# Designing a minibinder against a Roseobacteraceae toxin

The target is a toxin from Roseobacteraceae, possibly a single domain of it.

Target sequence: MSRVTFSPAAAADMDAIWDYTVNEWGADQADRYTDDIRDVCISLARGEKRGRIVDVREGYLKHAVGRHLVFFRSTDTGIEVIRILHQSMDVGRHL

Starting minibinder sequence: MTLEEVLEKFKEKVIKIFGEYPFDEDSIDDFLEELEGKSKEEKKEAIKNQLENLFMGIYDEYKGKFSKEKMKEAENLLDKTKEEALELV

In silico complex, binder last:
């Protein structure tokens, strides 16, 4: 079975996204949005979706979901999610 | 007009309003890939959800940085883009 693992930083990113979305847009939106992110991660781990190369970090891939980018790398069993950053963020500063 | 062309025009108009596009260069292609294999109803729901997410992203980035008029213009653009995209599915 394909696996998705979250780095400590990525897990914190998910928590922060949920908290911010609850505060700005409500709990229903927060649940739906974070479920969408998890679903994309699962699809990436299964090879159903492809990542794109991250110029600033060799070996890292990215894939957009909603207003965020999932940054990850391939593993023997699926993917490891490294960060989940808002699309407007400076990628070099936060990776 | 294709869905890709509708979304590329949206990007051009966002640039016209704000002088920049706040989303990743591959975001449109990633979204189009998400739609592959979905039913008509699933595509419509994904389009609605995506345009809501894009508005939230614009709001997150530009609230307090641009006039209320520009923010409203962006909101109207997103509504119009949603209507155009849903007609193509």

All structures here are computed, as is every judgment of whether a mutation helps, harms or preserves binding; nothing was measured.

## Around the target's Arg52 and Gly66

The first mutation is D29H, in the binder's helix 2, where Asp29 only grazes the target's Arg52. The prediction is that D29H leaves binding essentially unchanged. His29 rests against Arg52 and hydrogen-bonds to it, but this may only compensate for removing a negative charge near the arginine. The starting design remains the current lead.

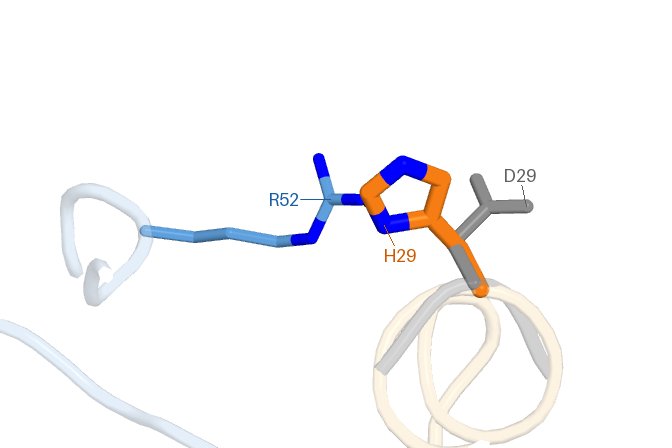
D29H beside the target's Arg52, with the old side chain in gray, the new one in orange and target residues in blue. Each close-up shows one of several predicted models, with close polar atoms joined by dashes; the text follows the consensus of the predictions, so the two can differ.

Q50L moves to helix 3, where the binder's Gln50 lightly brushes the target's Gly66. The computed verdict is unchanged binding, and the mutation is not kept. Leu50 makes no lasting contact with the target, so in this design there is probably little to lose at the position.

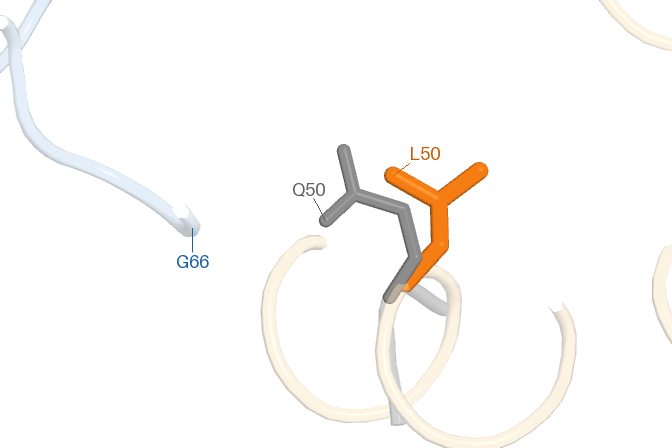
Q50L and the target's Gly66.

## Along binder helix 3

G57Y puts a large aromatic ring in place of the binder's Gly57, which has only faint contact with the target's Arg67 and His86. Once G57Y is made, the predicted interaction is severely undermined, and the complex cannot be modelled reliably. Glycine has no side chain, so its sparse contacts need not mean there is room to spare. Tyrosine probably crowds the two surfaces apart.

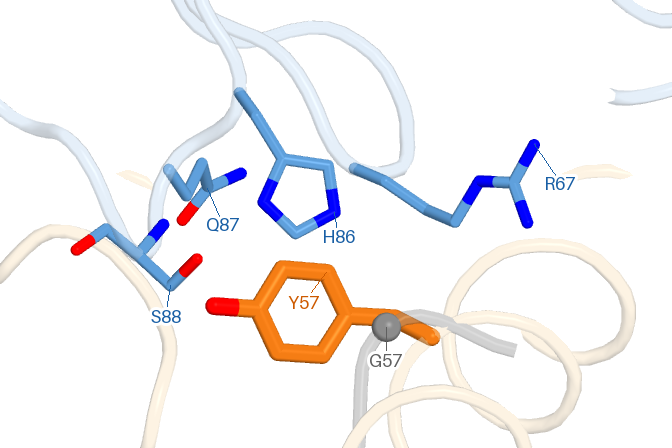
G57Y with the target's Arg67, His86, Gln87 and Ser88.

M56I alters the binder's Met56, which nestles against the target's Trp25, Gln29 and Arg67. This mutant is expected to bind on par with the current lead, which stays in place. Ile56 touches the same residues, suggesting that another aliphatic side chain of similar size can do the job. Nearby, the binder's Asn53 gains a hydrogen bond to Arg67, while its Asp60 loses one to the target's His86.

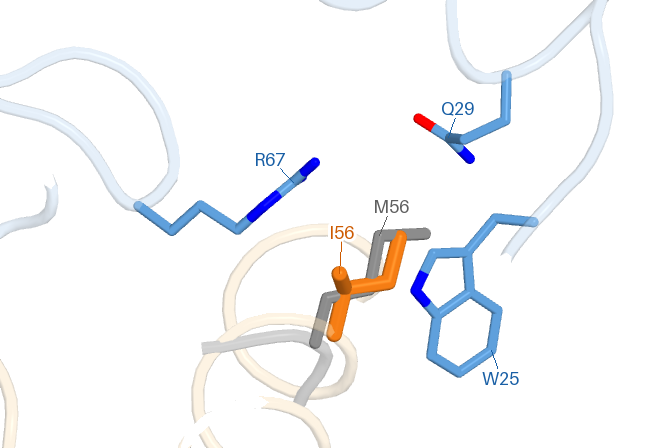
M56I with the target's Trp25, Gln29 and Arg67.

M56F offers an aromatic ring to the same target patch that Met56 covers. The prediction is that M56F weakens binding. No trustworthy arrangement of the complex emerges. Since methionine and isoleucine both fit, the likely problem is that phenylalanine is too broad and rigid.

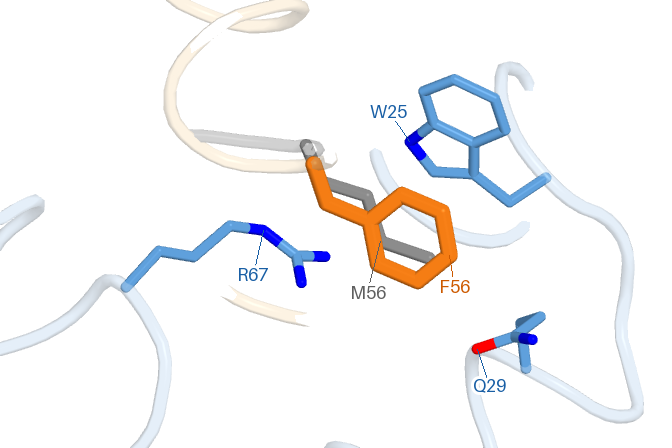
M56F with the target's Trp25, Gln29 and Arg67.

## Along binder helix 2

S27M lengthens the binder's Ser27, which scarcely reaches the target's Ala64 and Gln87. The computed verdict is greatly improved binding, and this mutant becomes the current lead. Met27 lies against both residues, probably filling space that serine left empty. The binder also gains hydrogen bonds elsewhere: its Pro22 backbone pairs with the backbone of the target's Ser88, and its Gln50 reaches the backbone of Gly66. The whole binder may be seated better.

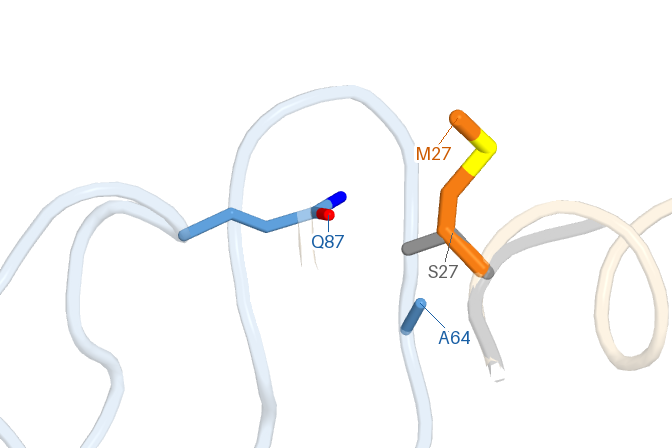
S27M with the target's Ala64 and Gln87.

E34D shortens the binder's Glu34, which has only marginal contact with the target's Val40 and Lys49. With E34D made, the modelled interaction is strengthened, and the mutation joins S27M in the current lead. Asp34 sits against Lys49, forms a salt bridge with it and hydrogen-bonds to the target's His63. The charge is the same, so the gain likely comes from a shorter side chain placing it more precisely.

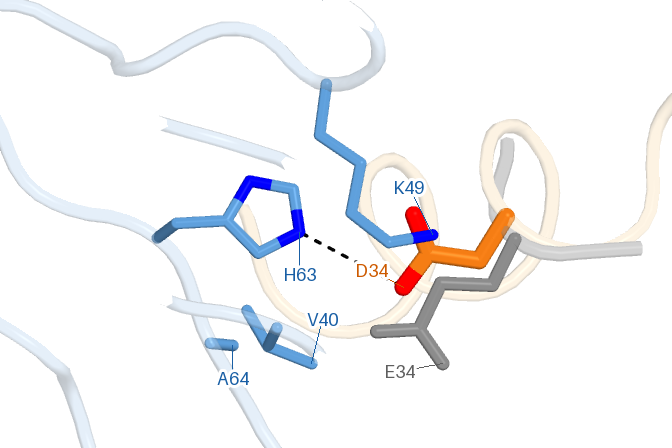
E34D with the target's Val40, Lys49, His63 and Ala64.

D30S changes a well-connected residue. The binder's Asp30 forms a salt bridge with the target's Arg52, leans on His63 and Ala64, and hydrogen-bonds to the Ala64 backbone. The mutant is predicted to bind far more weakly than the current lead, and its position on the target becomes uncertain. Serine is neutral and shorter, so it presumably cannot serve both the arginine and the backbone.

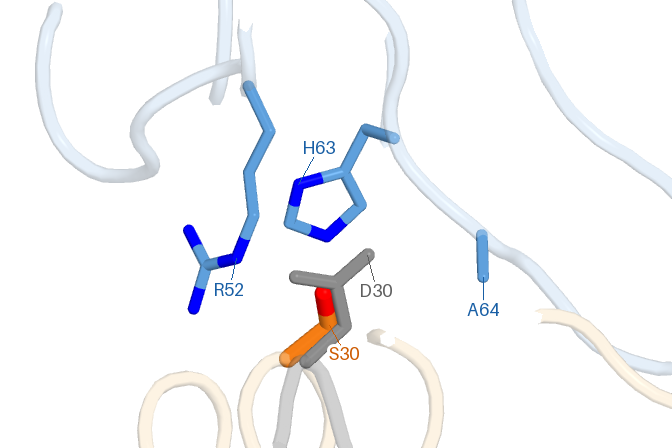
D30S with the target's Arg52, His63 and Ala64.

## The two helices near Gly66, Lys62 and Arg52

L54F enlarges the binder's Leu54, in helix 3, which just skims the target's Gly66. The prediction is that L54F weakens binding sharply. Phe54 finds no steady partner on the target, and the binder loses contacts from Pro22 to Ser88 and from Gln50 to Gly66, along with the hydrogen bond from Asp60 to His86. Such scattered losses suggest that the ring disturbs the binder's own packing or shifts how it sits.

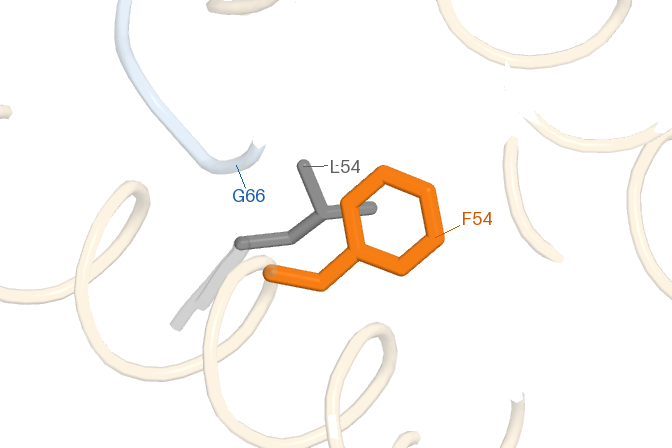
L54F and the target's Gly66.

D26P acts on helix 2, where the binder's Asp26 rests against the target's Arg52 and, in the current lead, forms a salt bridge with Lys62. The computed verdict is greatly reduced binding, with no dependable model of the complex. Proline removes the charge and also constrains the backbone near the start of the helix. Either effect could be responsible.

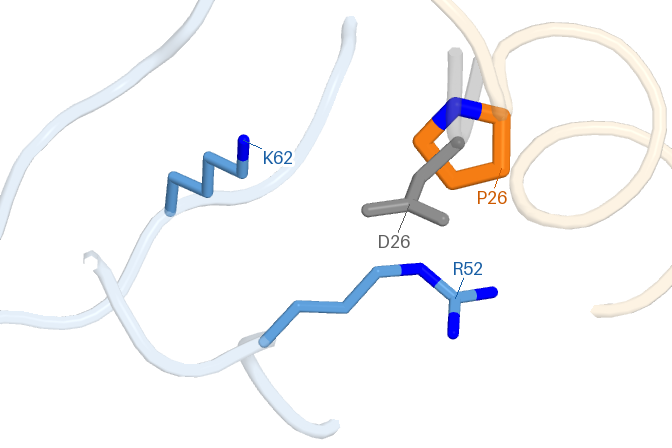
D26P with the target's Arg52 and Lys62.

D30N returns to the binder's Asp30 and its links to the target's Arg52, His63 and Ala64. Once this mutation is made, the predicted interaction is badly undermined, and again the binder cannot be placed with confidence. Asparagine keeps nearly the shape of aspartate but is neutral. Together with D30S, this points to a need for the negative carboxylate itself.

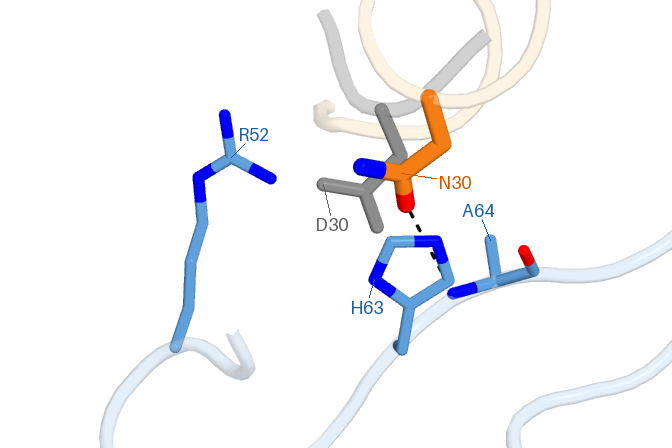
D30N with the target's Arg52, His63 and Ala64.

## The binder loop before helix 2

P22T replaces the binder's Pro22, whose backbone hydrogen-bonds to that of the target's Ser88. The mutant is expected to bind much more weakly than the current lead. Thr22 still touches Ser88, but the hydrogen bond is gone. The binder's Phe23 also loses contact with the target's Gln87, and Met27 with both Ala64 and Gln87. Proline's rigidity probably holds the loop in the shape these contacts need.

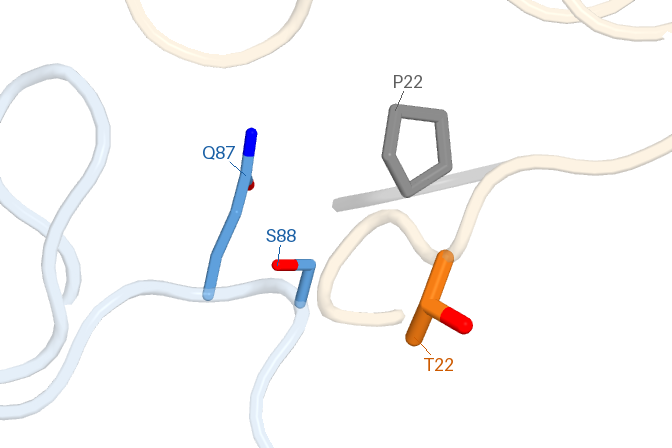
P22T with the target's Gln87 and Ser88.

D24N neutralizes the binder's Asp24, which forms a salt bridge with the target's Lys62, lies against Leu69 and makes a backbone hydrogen bond to Gln87. The prediction is that D24N weakens binding greatly. Asn24 keeps the Leu69 and Gln87 contacts but loses the salt bridge, the likely main cause. The binder's Pro22 and Gln50 also lose their hold. New contacts from its Glu52 to the target's Arg32, and from its Phe55 to Trp25, evidently do not compensate.

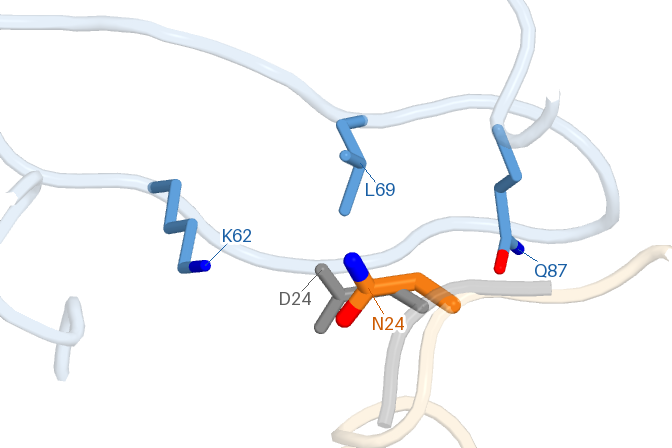
D24N with the target's Lys62, Leu69 and Gln87.

## Across the helices and the loop

N53Q extends the binder's Asn53, in helix 3, which sits against the target's Tyr33 and Gly66. The computed verdict is improved binding, so N53Q joins S27M and E34D in the current lead. Gln53 keeps those contacts and adds hydrogen bonds to the target's Gln29 and Arg67. The extra methylene seems to bring the amide within reach of both.

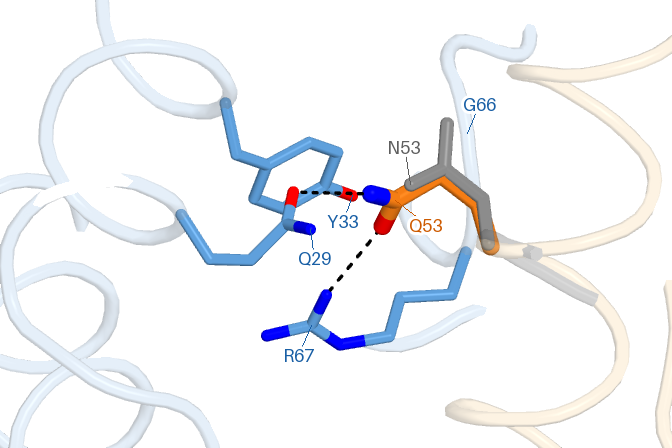
N53Q with the target's Gln29, Tyr33, Gly66 and Arg67.

D24E lengthens the binder's Asp24, the loop residue that meets the target's Lys62, Leu69 and Gln87. With D24E made, the modelled interaction is weakened. The new glutamate keeps all of these partners, salt bridge included. However, the binder's Asp26 loses its own salt bridge to Lys62, and its Asp60 no longer rests against His86. Alongside D24N, this suggests that length matters here as well as charge.

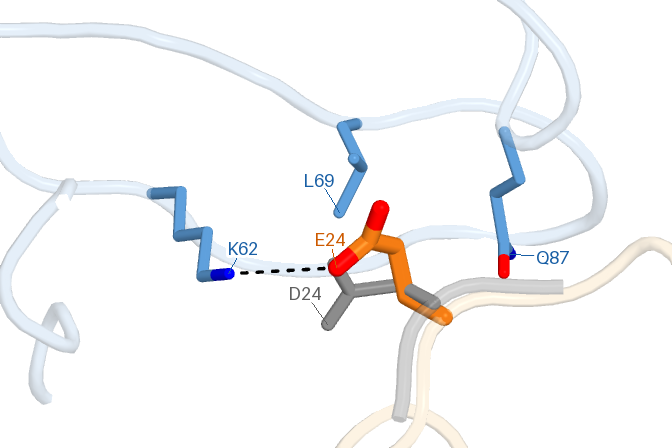
D24E with the target's Lys62, Leu69 and Gln87.

D29L makes the binder's Asp29, in slight contact with the target's Arg52, hydrophobic. The mutant is predicted to bind about as well as the current lead and is not carried forward. Leu29 lies along Arg52, and the binder's Asn49 gains a hydrogen bond to the target's Asp36. With aspartate, histidine and leucine all comparable, position 29 appears to be peripheral.

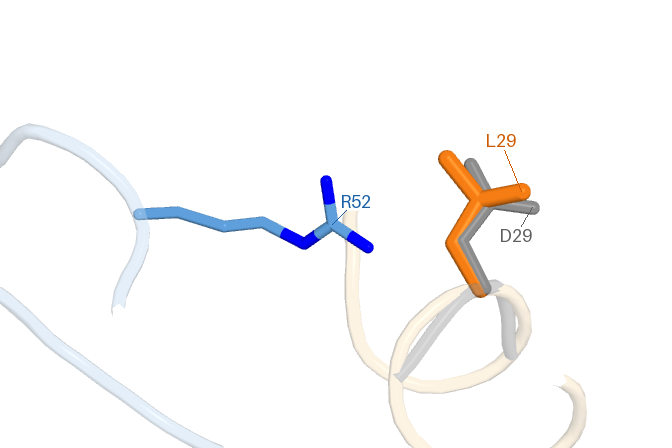
D29L and the target's Arg52.

Q53Y replaces the binder's Gln53, which hydrogen-bonds to the target's Gln29 and Arg67 and touches Tyr33 and Gly66. The prediction is that Q53Y weakens binding substantially. Tyr53 still meets Tyr33 and Gly66, but trades the glutamine's hydrogen bonds for one to the target's Asp36. Asparagine did less well than glutamine too, so the site seems to favor a flexible amide long enough to reach Gln29 and Arg67.

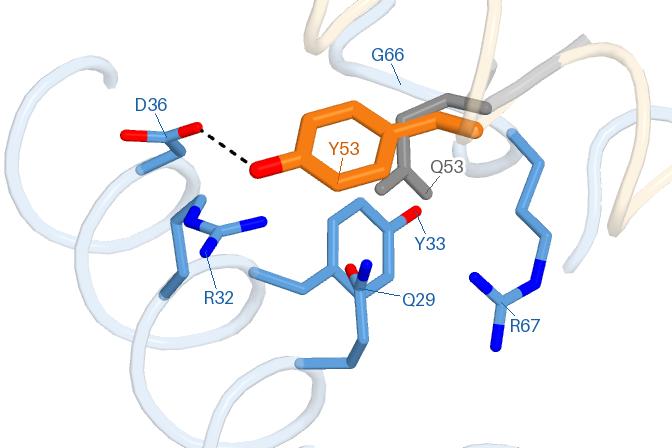
Q53Y with the target's Gln29, Arg32, Tyr33, Asp36, Gly66 and Arg67.

Q50M changes the binder's Gln50, which now rests on the target's Gly66 and hydrogen-bonds to its backbone. The computed verdict is reduced binding. Met50 cannot donate that hydrogen bond and makes no stable target contact. Q50L was probably harmless because it came before S27M, when the bond had not yet formed. A position's importance can change as the rest of the design does.

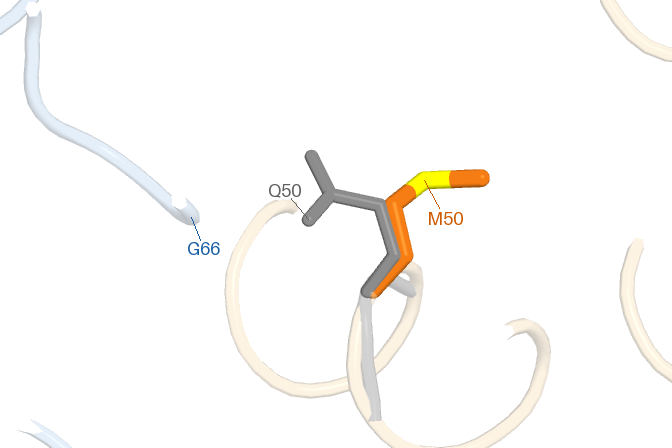
Q50M and the target's Gly66.

## The resulting complex

The best design overall carries S27M, E34D and N53Q. It is predicted to bind far better than the starting design, and its interface is modelled with confidence.

Final sequence: MTLEEVLEKFKEKVIKIFGEYPFDEDMIDDFLEDLEGKSKEEKKEAIKNQLEQLFMGIYDEYKGKFSKEKMKEAENLLDKTKEEALELV

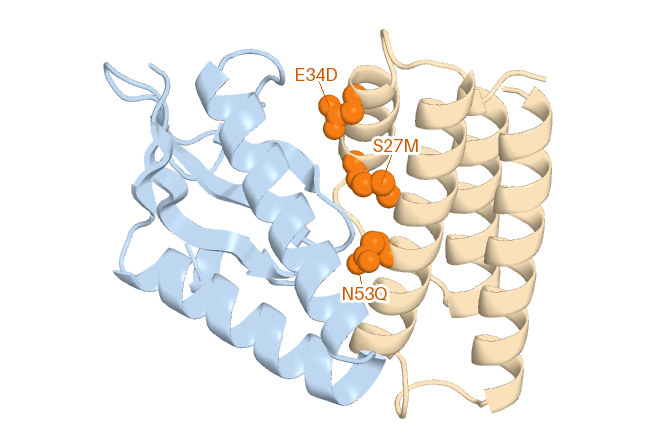
The whole final complex, with the target in pale blue, the binder in pale orange and the side chains that differ from the start as orange spheres.

## What this target wants from a binder

The predictions favor short acidic side chains facing the target's basic residues: binder Asp24 and Asp26 at Lys62, Asp30 at Arg52, and Asp34 at Lys49. They also favor Pro22 to shape the loop beside the target's Ser88, and Met27 to fill the space by Ala64 and Gln87.

On binder helix 3, they favor glutamine at position 50 for the target's Gly66 backbone and at 53 for Gln29 and Arg67. Position 56 suits methionine or isoleucine against Trp25. Other binder contacts appear in the model but were never mutated, including Glu33 with the target's Arg50 and Arg52, Tyr59 with Trp25, and Asp60 with Tyr20, Arg67 and His86.

The predictions argue against neutralizing binder position 24 or 30, lengthening 24, placing proline at 26 or swapping out the proline at 22. They also disfavor the aromatic rings tried at 53, 54, 56 and 57. Position 29 tolerates varied side chains, with no predicted gain.